# Sequence changes in a nanobody against a DUF2171 protein

The target was the DUF2171 domain-containing protein from a Chloroflexota bacterium.

Target sequence: MTDAPNEHAPEARADGSPRVGATLAGAGGRRIGRVDAVFADYLLVRTAGLLPVDLYVPRVEVAGEGDRLAVEIGPDEAYARWHRPLKRAPHD

Starting nanobody, numbered sequentially like the target: QVQLVESGGGLVQPGRSLRLSCAASGYIFNINSRAWYRQAPGKQRELVASIWPLGTINYADSVKGRFTISRDNGKNTVYLQMNSLKPEDTAVYYCNVPLTSYWGQGTQVTVSS

This is the structural model for those sequences.
């Protein structure tokens, strides 16, 4: 017994949730950072480089799925918009 | 699971207008990006227009100034307004969520006398 299939492809095997460890790309394909955690309303993204910072990236601004994630702004603008001056406590 | 349904295609004379709709139902992580592609017989599928969550919009050079992509807040629906249609615009138009495998089934647009 088969349920009536969805007439329109494609069918996704998952809801497309971002994965921890995924690279977040920005404008021009420039790397912004890597996903450290996925929360209900935002991604916690750690930037690369000598002085890594945490960015709080709103989930609604992220395109893509799984390991292929992008936002439409570049790294400097991402820092300006999504860097918070205070970090959470490690045991939060 | 996401379904994308295109509508609004048809047969029109050159110089006329059509408005395509792409309604999304179901859930994916972020459905605020949408793109229109088209494919004419014997040709490769090409990007026509895309709209991104912060409002960035891209157009193919061949449609700039004639086509407008827009989004309706709260309806998960993206539109493509196609003005000054030419026979070269004849194609099946597909809706897509960028960077994903989610595609609609397509709607035919035919521009002919």
């Amino acid at each position: 017994m088969t349920d009536a299939p969805n007439e329109h492809a494609p069918e996704a095997r998952a809801d497309g949730s971002p994965r921890v460890g995924a690279t977040l790309a920005g404008a021009g394909g420039r790397r912004i950072g890597r996903v450290d955690a996925v929360f209900a309303d935002y991604l916690l993204v750690r930037t690369a480089g000598l002085l890594p910072v945490d960015l709080y990236v709103p989930r609604v601004e992220v395109a893509g799925e799984g390991d292929r994630l992008a936002v439409e702004i570049g790294p400097d603008e991402a820092y300006a918009r999504w860097h918070r001056p205070l970090k959470r406590a490690p045991h939060d | 699971q996401v379904q994308l349904v295109e509508s609004g295609g048809g047969l029109v004379q050159p110089g006329r207008s059509l408005r395509l709709s792409c309604a999304a139902s179901g859930y994916i992580f972020n459905i605020n990006s949408r793109a229109w592609y088209r494919q004419a017989p014997g040709k490769q599928r090409e990007l026509v227009a895309s709209i991104w969550p912060l409002g960035t919009i891209n157009y193919a050079d061949s449609v700039k100034g004639r086509f407008t992509i827009s989004r309706d807040n709260g309806k998960n629906t993206v539109y493509l307004q196609m003005n000054s249609l030419k026979p070269e615009d004849t194609a099946v138009y597909y809706c897509n969520v960028p960077l994903t495998s989610y595609w609609g089934q397509g709607t035919q647009v035919t521009v002919s006398s």

Every structure and effect on binding here was computed, not measured, with outcomes reflecting how a structure prediction model rated the interface.

1. Ser101Glu, in the nanobody's CDR3, increased predicted affinity, and this mutant became the incumbent, the best design so far and the parent of the next. Glutamate, like serine, only grazed target Glu65, so its own contacts did not explain the gain. Elsewhere, binder Tyr102 began to pack against Glu65, while binder Asn30 stopped packing against target Val62.

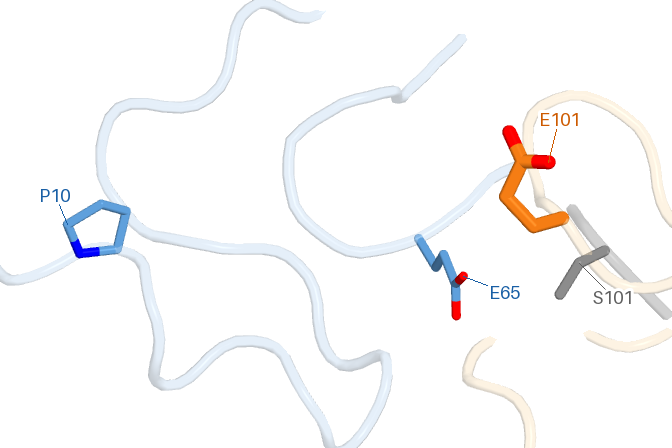
Ser101Glu near target Pro10 and Glu65, with the old side chain gray, the new one orange and target residues blue. Here and below, any dashes link polar atoms that lie close in one sampled model; some don't hold up in repeat predictions, and the text doesn't count them.

2. Ser33Thr in CDR1 and Leu99Ile in CDR3 were together expected to reduce affinity sharply. The serine had brushed target Ala63, and the leucine had rested against target Gly64, Leu69 and Ala70. The mutant could not be placed reliably. Both changes added branching near the backbone, and either could have been responsible.

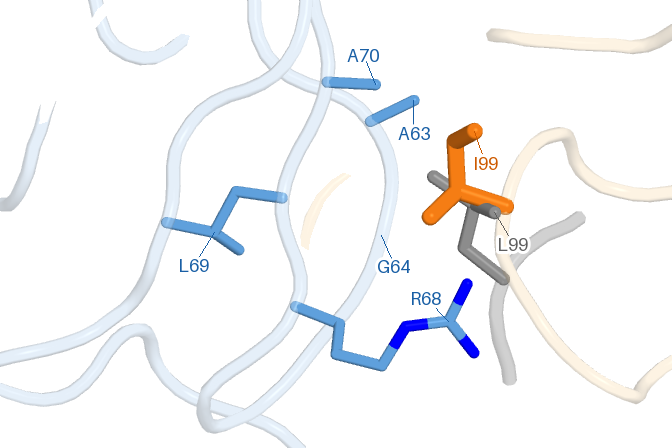
Leu99Ile beside target Gly64, Leu69 and Ala70.

3. Ser33Asn was inferior to the incumbent by the score. Asparagine packed against target Ala63, which serine had hardly reached, so the contacts offered no explanation for the decline.

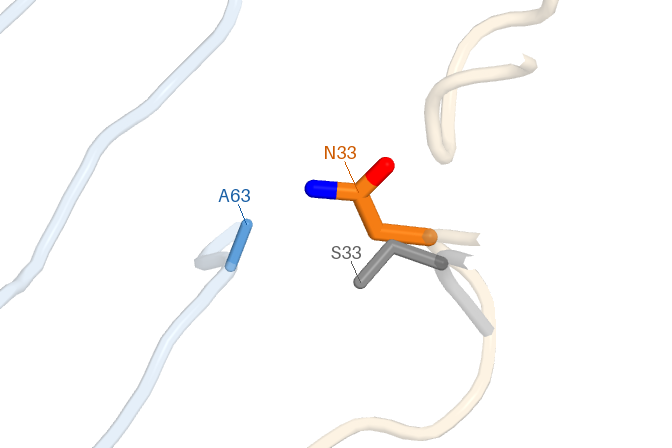
Ser33Asn beside target Ala63.

4. Pro53Ala, in CDR2, had a strongly negative predicted effect. Proline had lain against target Glu61, and the mutant had no dependable binding mode. The ring restricts the backbone and may have held the loop in a shape that this particular incumbent needed.

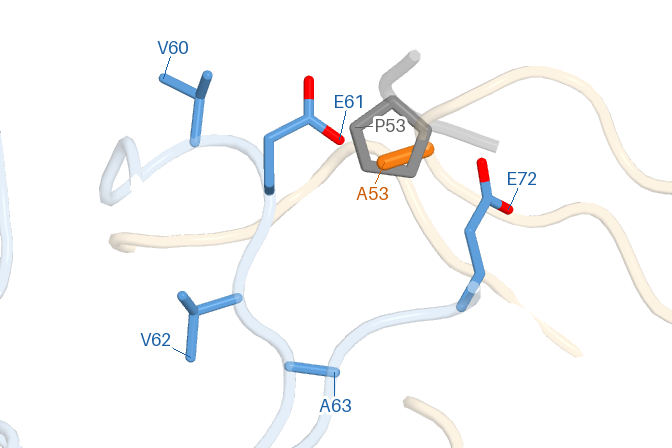
Pro53Ala with target Glu61, Ala63 and Glu72.

5. With Ser33Lys, predicted affinity decreased steeply. Serine's light touch on target Ala63 gave way to an uncertain complex. A long, charged side chain was perhaps hard to accommodate beside that small nonpolar residue.

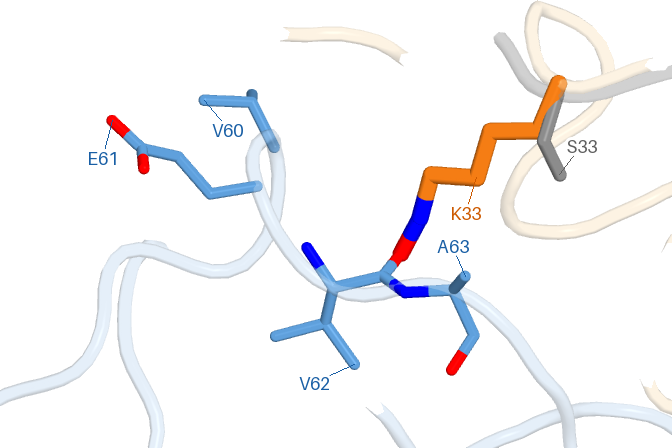
Ser33Lys alongside target Val60 through Ala63.

6. Pro53Leu was predicted to be very harmful. The model found no convincing arrangement to replace the one with proline against target Glu61. Since alanine had also fared badly, simply being nonpolar seemed insufficient in this background.

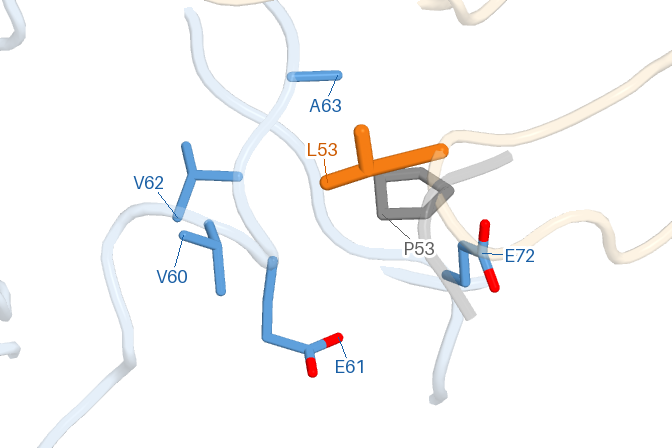
Pro53Leu near target Glu61, Ala63 and Glu72.

7. Phe29Lys in CDR1, paired with Pro53Gly, was far inferior by the score. The pair removed an aromatic ring nestled among target Pro18, Leu43, Arg59 and Val62, along with the proline on target Glu61, and left the docking unresolved. Replacing Pro53 alone had already been costly, so the lysine could not be judged.

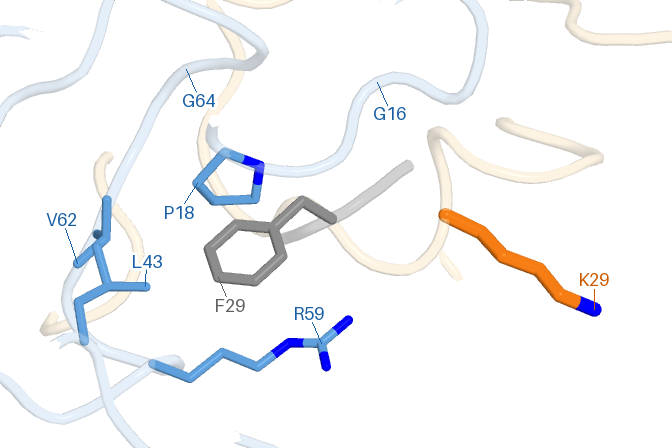
Phe29Lys overlaid on the earlier pose, with target Pro18, Leu43, Arg59 and Val62.

8. Phe29Met, Pro53Tyr and Leu54Ile together greatly decreased predicted affinity. Binder Leu54, in CDR2, had packed against target Glu61 and Glu72, and its backbone had hydrogen-bonded to the latter. With the phenylalanine and proline also replaced, and no trustworthy structure, the loss could not be assigned to one change.

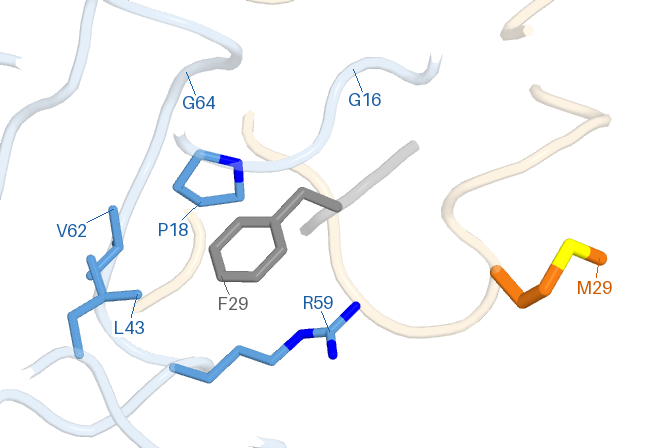
Phe29Met overlaid on the earlier pose, among target Pro18, Leu43, Arg59 and Val62.

9. Ser33Tyr was expected to reduce affinity. The ring made fuller contact with target Ala63 than serine had, and binder Trp52 gained packing against target Ala70 and Val71. However, binder Tyr102 lost its hydrogen bond and packing with target Glu65, suggesting that the bulk was accommodated at CDR3's expense.

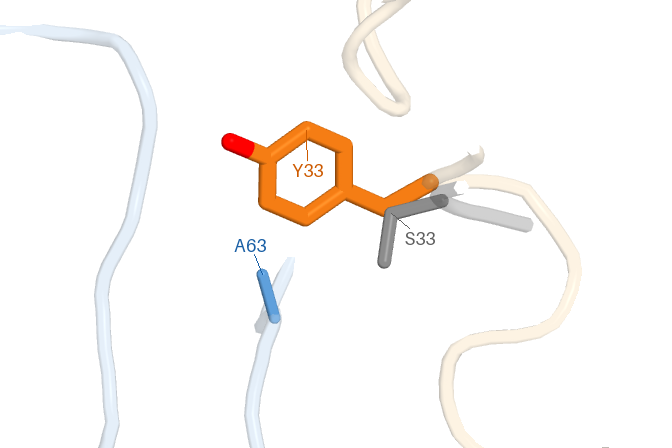
Ser33Tyr next to target Ala63.

10. For Leu99Glu, the predicted effect was strongly negative, and no reliable complex emerged. Leucine had covered target Gly64, Leu69 and Ala70, a largely nonpolar patch that probably offered a carboxylate little compensation for shedding water.

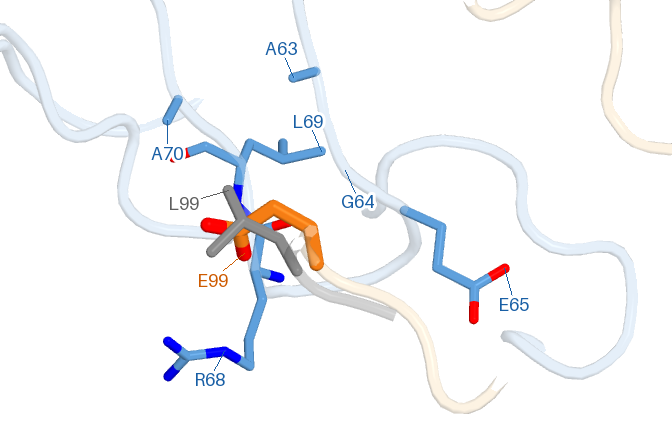
Leu99Glu overlaid on the earlier pose, by target Gly64, Leu69 and Ala70.

11. Tyr27His and Asn32Gln in CDR1, with Tyr102Gly in CDR3, were predicted to be harmful. Tyr27 had packed against target Asp15 and hydrogen-bonded to target Arg59, whereas histidine merely skimmed Asp15. Glycine gave up Tyr102's hold on target Glu65, and residue 32 still scarcely met target Val60. The lost tyrosine contacts plausibly outweighed binder Asn30's renewed packing against target Val62, though no change was isolated.

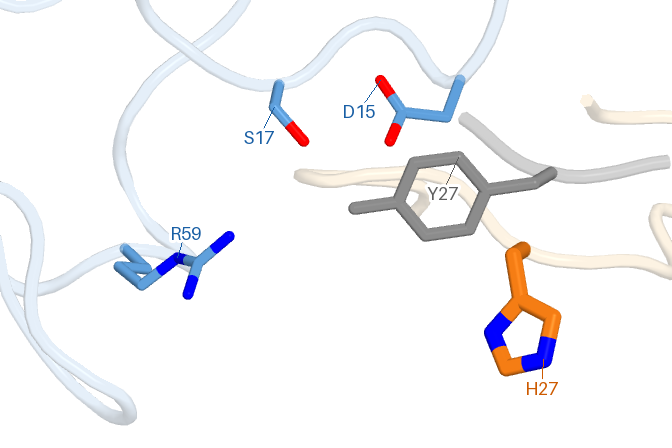
Tyr27His with target Asp15, Ser17 and Arg59.

12. Leu99Phe brought a large decrease in predicted affinity, with no well-defined placement on the target. Phenylalanine is also hydrophobic, so leucine's fit against target Gly64, Leu69 and Ala70 apparently depended on size and shape too.

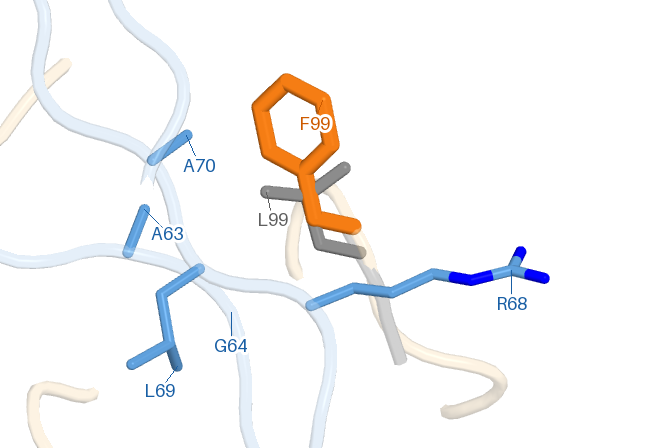
Leu99Phe beside target Gly64, Leu69 and Ala70.

13. Ser33Gly proved inferior by the score. Serine's marginal contact with target Ala63 disappeared, and glycine may also have loosened the loop. Neither trimming nor enlarging this side chain had helped this incumbent.

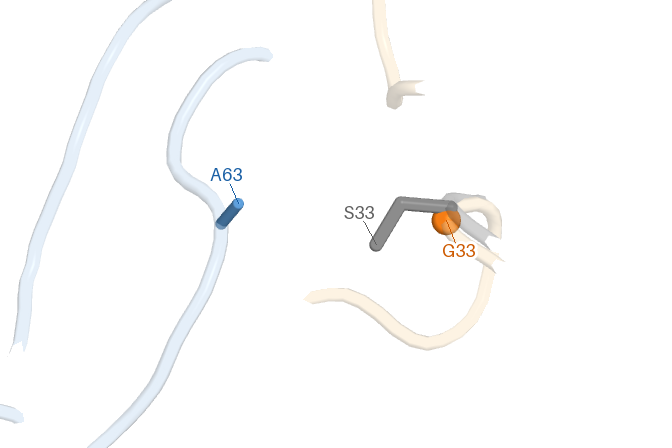
Ser33Gly near target Ala63.

14. Leu54Gly was expected to reduce affinity severely, and the binder's position became uncertain. Glycine could in principle keep the backbone hydrogen bond to target Glu72, but not leucine's packing against that residue and target Glu61. The missing side chain and added flexibility were both plausible causes.

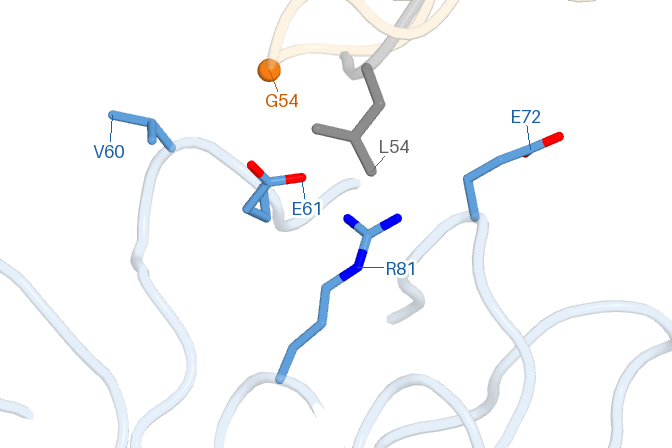
Leu54Gly with target Glu61, Glu72 and Arg81.

15. Phe29Asn was predicted to be helpful and joined Glu101 in the incumbent. Phenylalanine had packed against target Pro18, Leu43, Arg59 and Val62. Asparagine kept the Pro18 contact and hydrogen-bonded to the Arg59 side chain and the backbone of Arg59 and Val62, while its own backbone bonded to that of target Gly16. Binder Ile28 also settled against target Glu65. The amide seemed to use polar groups that the ring could only cover.

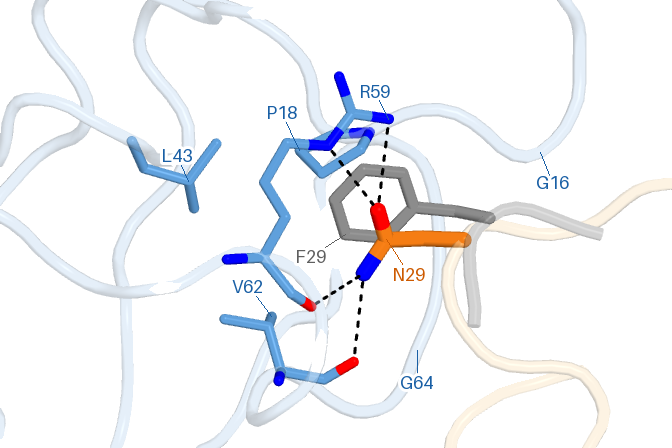
Phe29Asn among target Gly16, Pro18, Arg59 and Val62.

16. Asn29Lys, Pro53Ala and the CDR3 change Pro98Leu jointly increased predicted affinity, and all were carried forward. Lysine traded asparagine's contacts for a salt bridge with target Asp41, a hydrogen bond to the backbone of target Ala40 and packing along target Arg59. Alanine kept proline's contact with target Glu61, lost that with target Ala63, and added a backbone hydrogen bond to target Glu72. Where Pro98 had only brushed target Gly64, leucine formed a backbone-to-backbone hydrogen bond with it, possibly through the NH that proline lacks, and packed against Ala63. Binder Asn30 switched its hydrogen bonding from the backbone of target Val60 to that of Val62 and Gly64, while binder Tyr27 lost its bond to Arg59. Pro53Ala had been very harmful alone, so its effect probably depended on its surroundings.

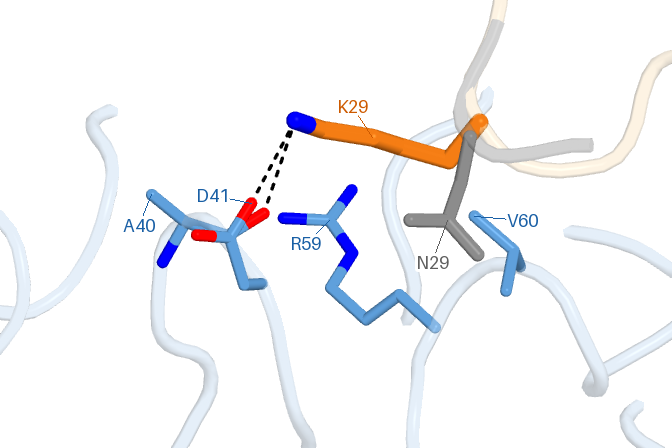
Asn29Lys with target Ala40, Asp41 and Arg59, the old binder overlaid on the new pose.

17. Ser33Asn with Leu98Ile was expected to enhance affinity, giving a new incumbent. In place of serine's glancing contact, asparagine packed against target Ala63 and hydrogen-bonded to the backbone of target Val60, a bond absent in mutant 3. Isoleucine preserved leucine's contacts with target Ala63 and Gly64, and binder Leu54 reached target Arg81. The intervening changes may have positioned the asparagine better, although its contribution could not be separated from isoleucine's.

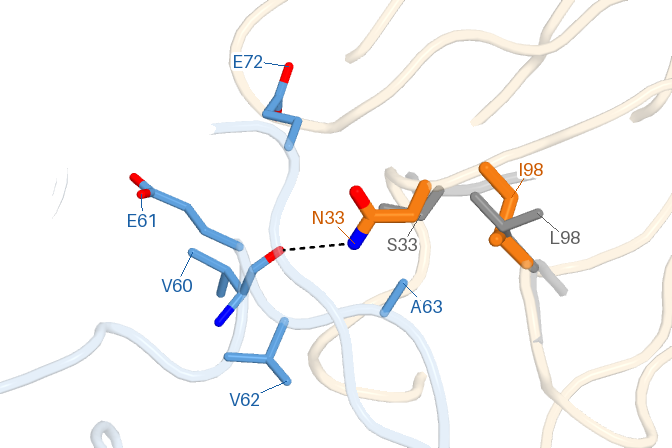
Ser33Asn and Leu98Ile with target Val60 through Ala63 and Glu72.

18. Asn33Asp plus Ile98Met had a large negative predicted effect and yielded no credible complex. Aspartate's side chain could not donate asparagine's hydrogen bond to target Val60, and it brought negative charge toward an acidic surface. Methionine might also have fitted target Ala63 less well than isoleucine.

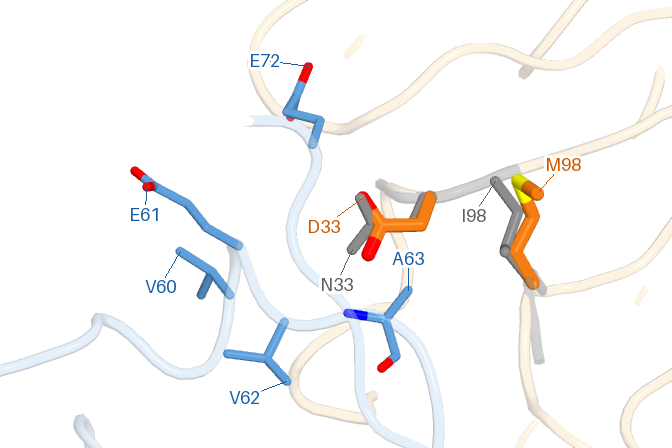
Asn33Asp and Ile98Met overlaid on the earlier pose, beside target Val60 through Ala63.

19. Leu99Asp was far inferior to the incumbent by the score. Leucine had by then shifted onto target Ala63, and the aspartate mutant could not be docked with confidence. As with glutamate, a charge against nonpolar surface was the likely difficulty.

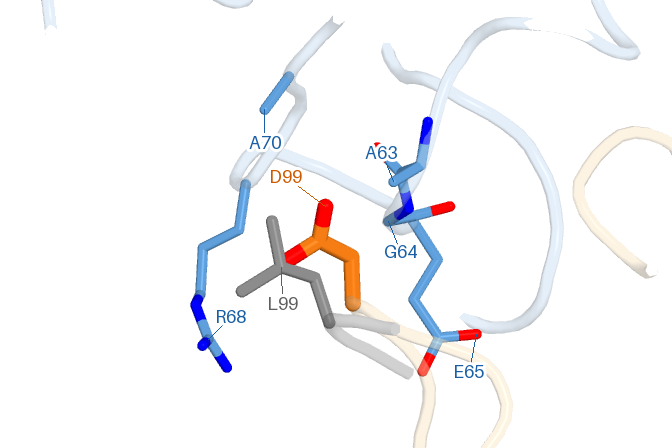
Leu99Asp overlaid on the earlier pose, near target Ala63, Gly64 and Glu65.

Mutant 17 was the best overall, with predicted affinity far above that of the starting nanobody and a confidently modelled interface. It carried Phe29Lys, Ser33Asn, Pro53Ala, Pro98Ile and Ser101Glu.

Final sequence: QVQLVESGGGLVQPGRSLRLSCAASGYIKNINNRAWYRQAPGKQRELVASIWALGTINYADSVKGRFTISRDNGKNTVYLQMNSLKPEDTAVYYCNVILTEYWGQGTQVTVSS

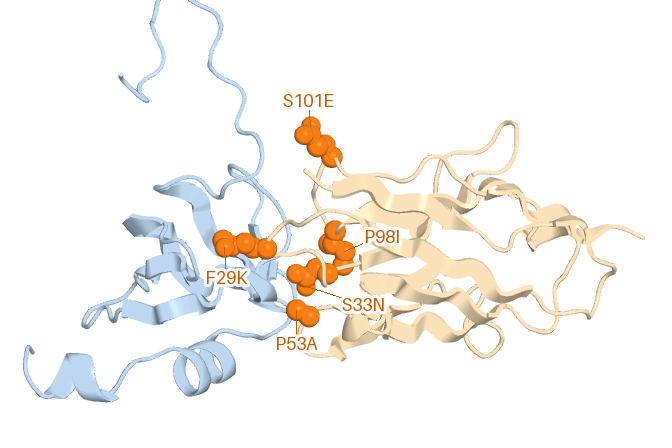
The final complex, with the target pale blue, the binder pale orange and side chains that differ from the start as orange spheres.

The predictions favored a binder that hydrogen-bonded to the target backbone from Val60 to Gly64 and packed around target Ala63. Binder Asn30 and Asn33 supplied side-chain amides, Ile98 supplied a backbone bond and aliphatic packing, and Trp52 and Leu99 added nonpolar cover. Binder residues 53 to 56 held target Glu72 largely through their backbone, with leucine's bulk preferred over glycine at 54. Binder position 29 was best served by a polar side chain with partners, either asparagine or, alongside other changes, lysine reaching target Asp41. Glutamate was favored at binder position 101 despite the like charge of target Glu65 nearby, for no evident reason.

On the binder, the predictions argued against acidic residues or phenylalanine at 99, glycine at 54, and lysine, tyrosine or glycine at 33. Ala53 and Asn33 were unfavorable as single changes in an earlier background, and were favored only in combination with the other CDR1 and CDR3 changes.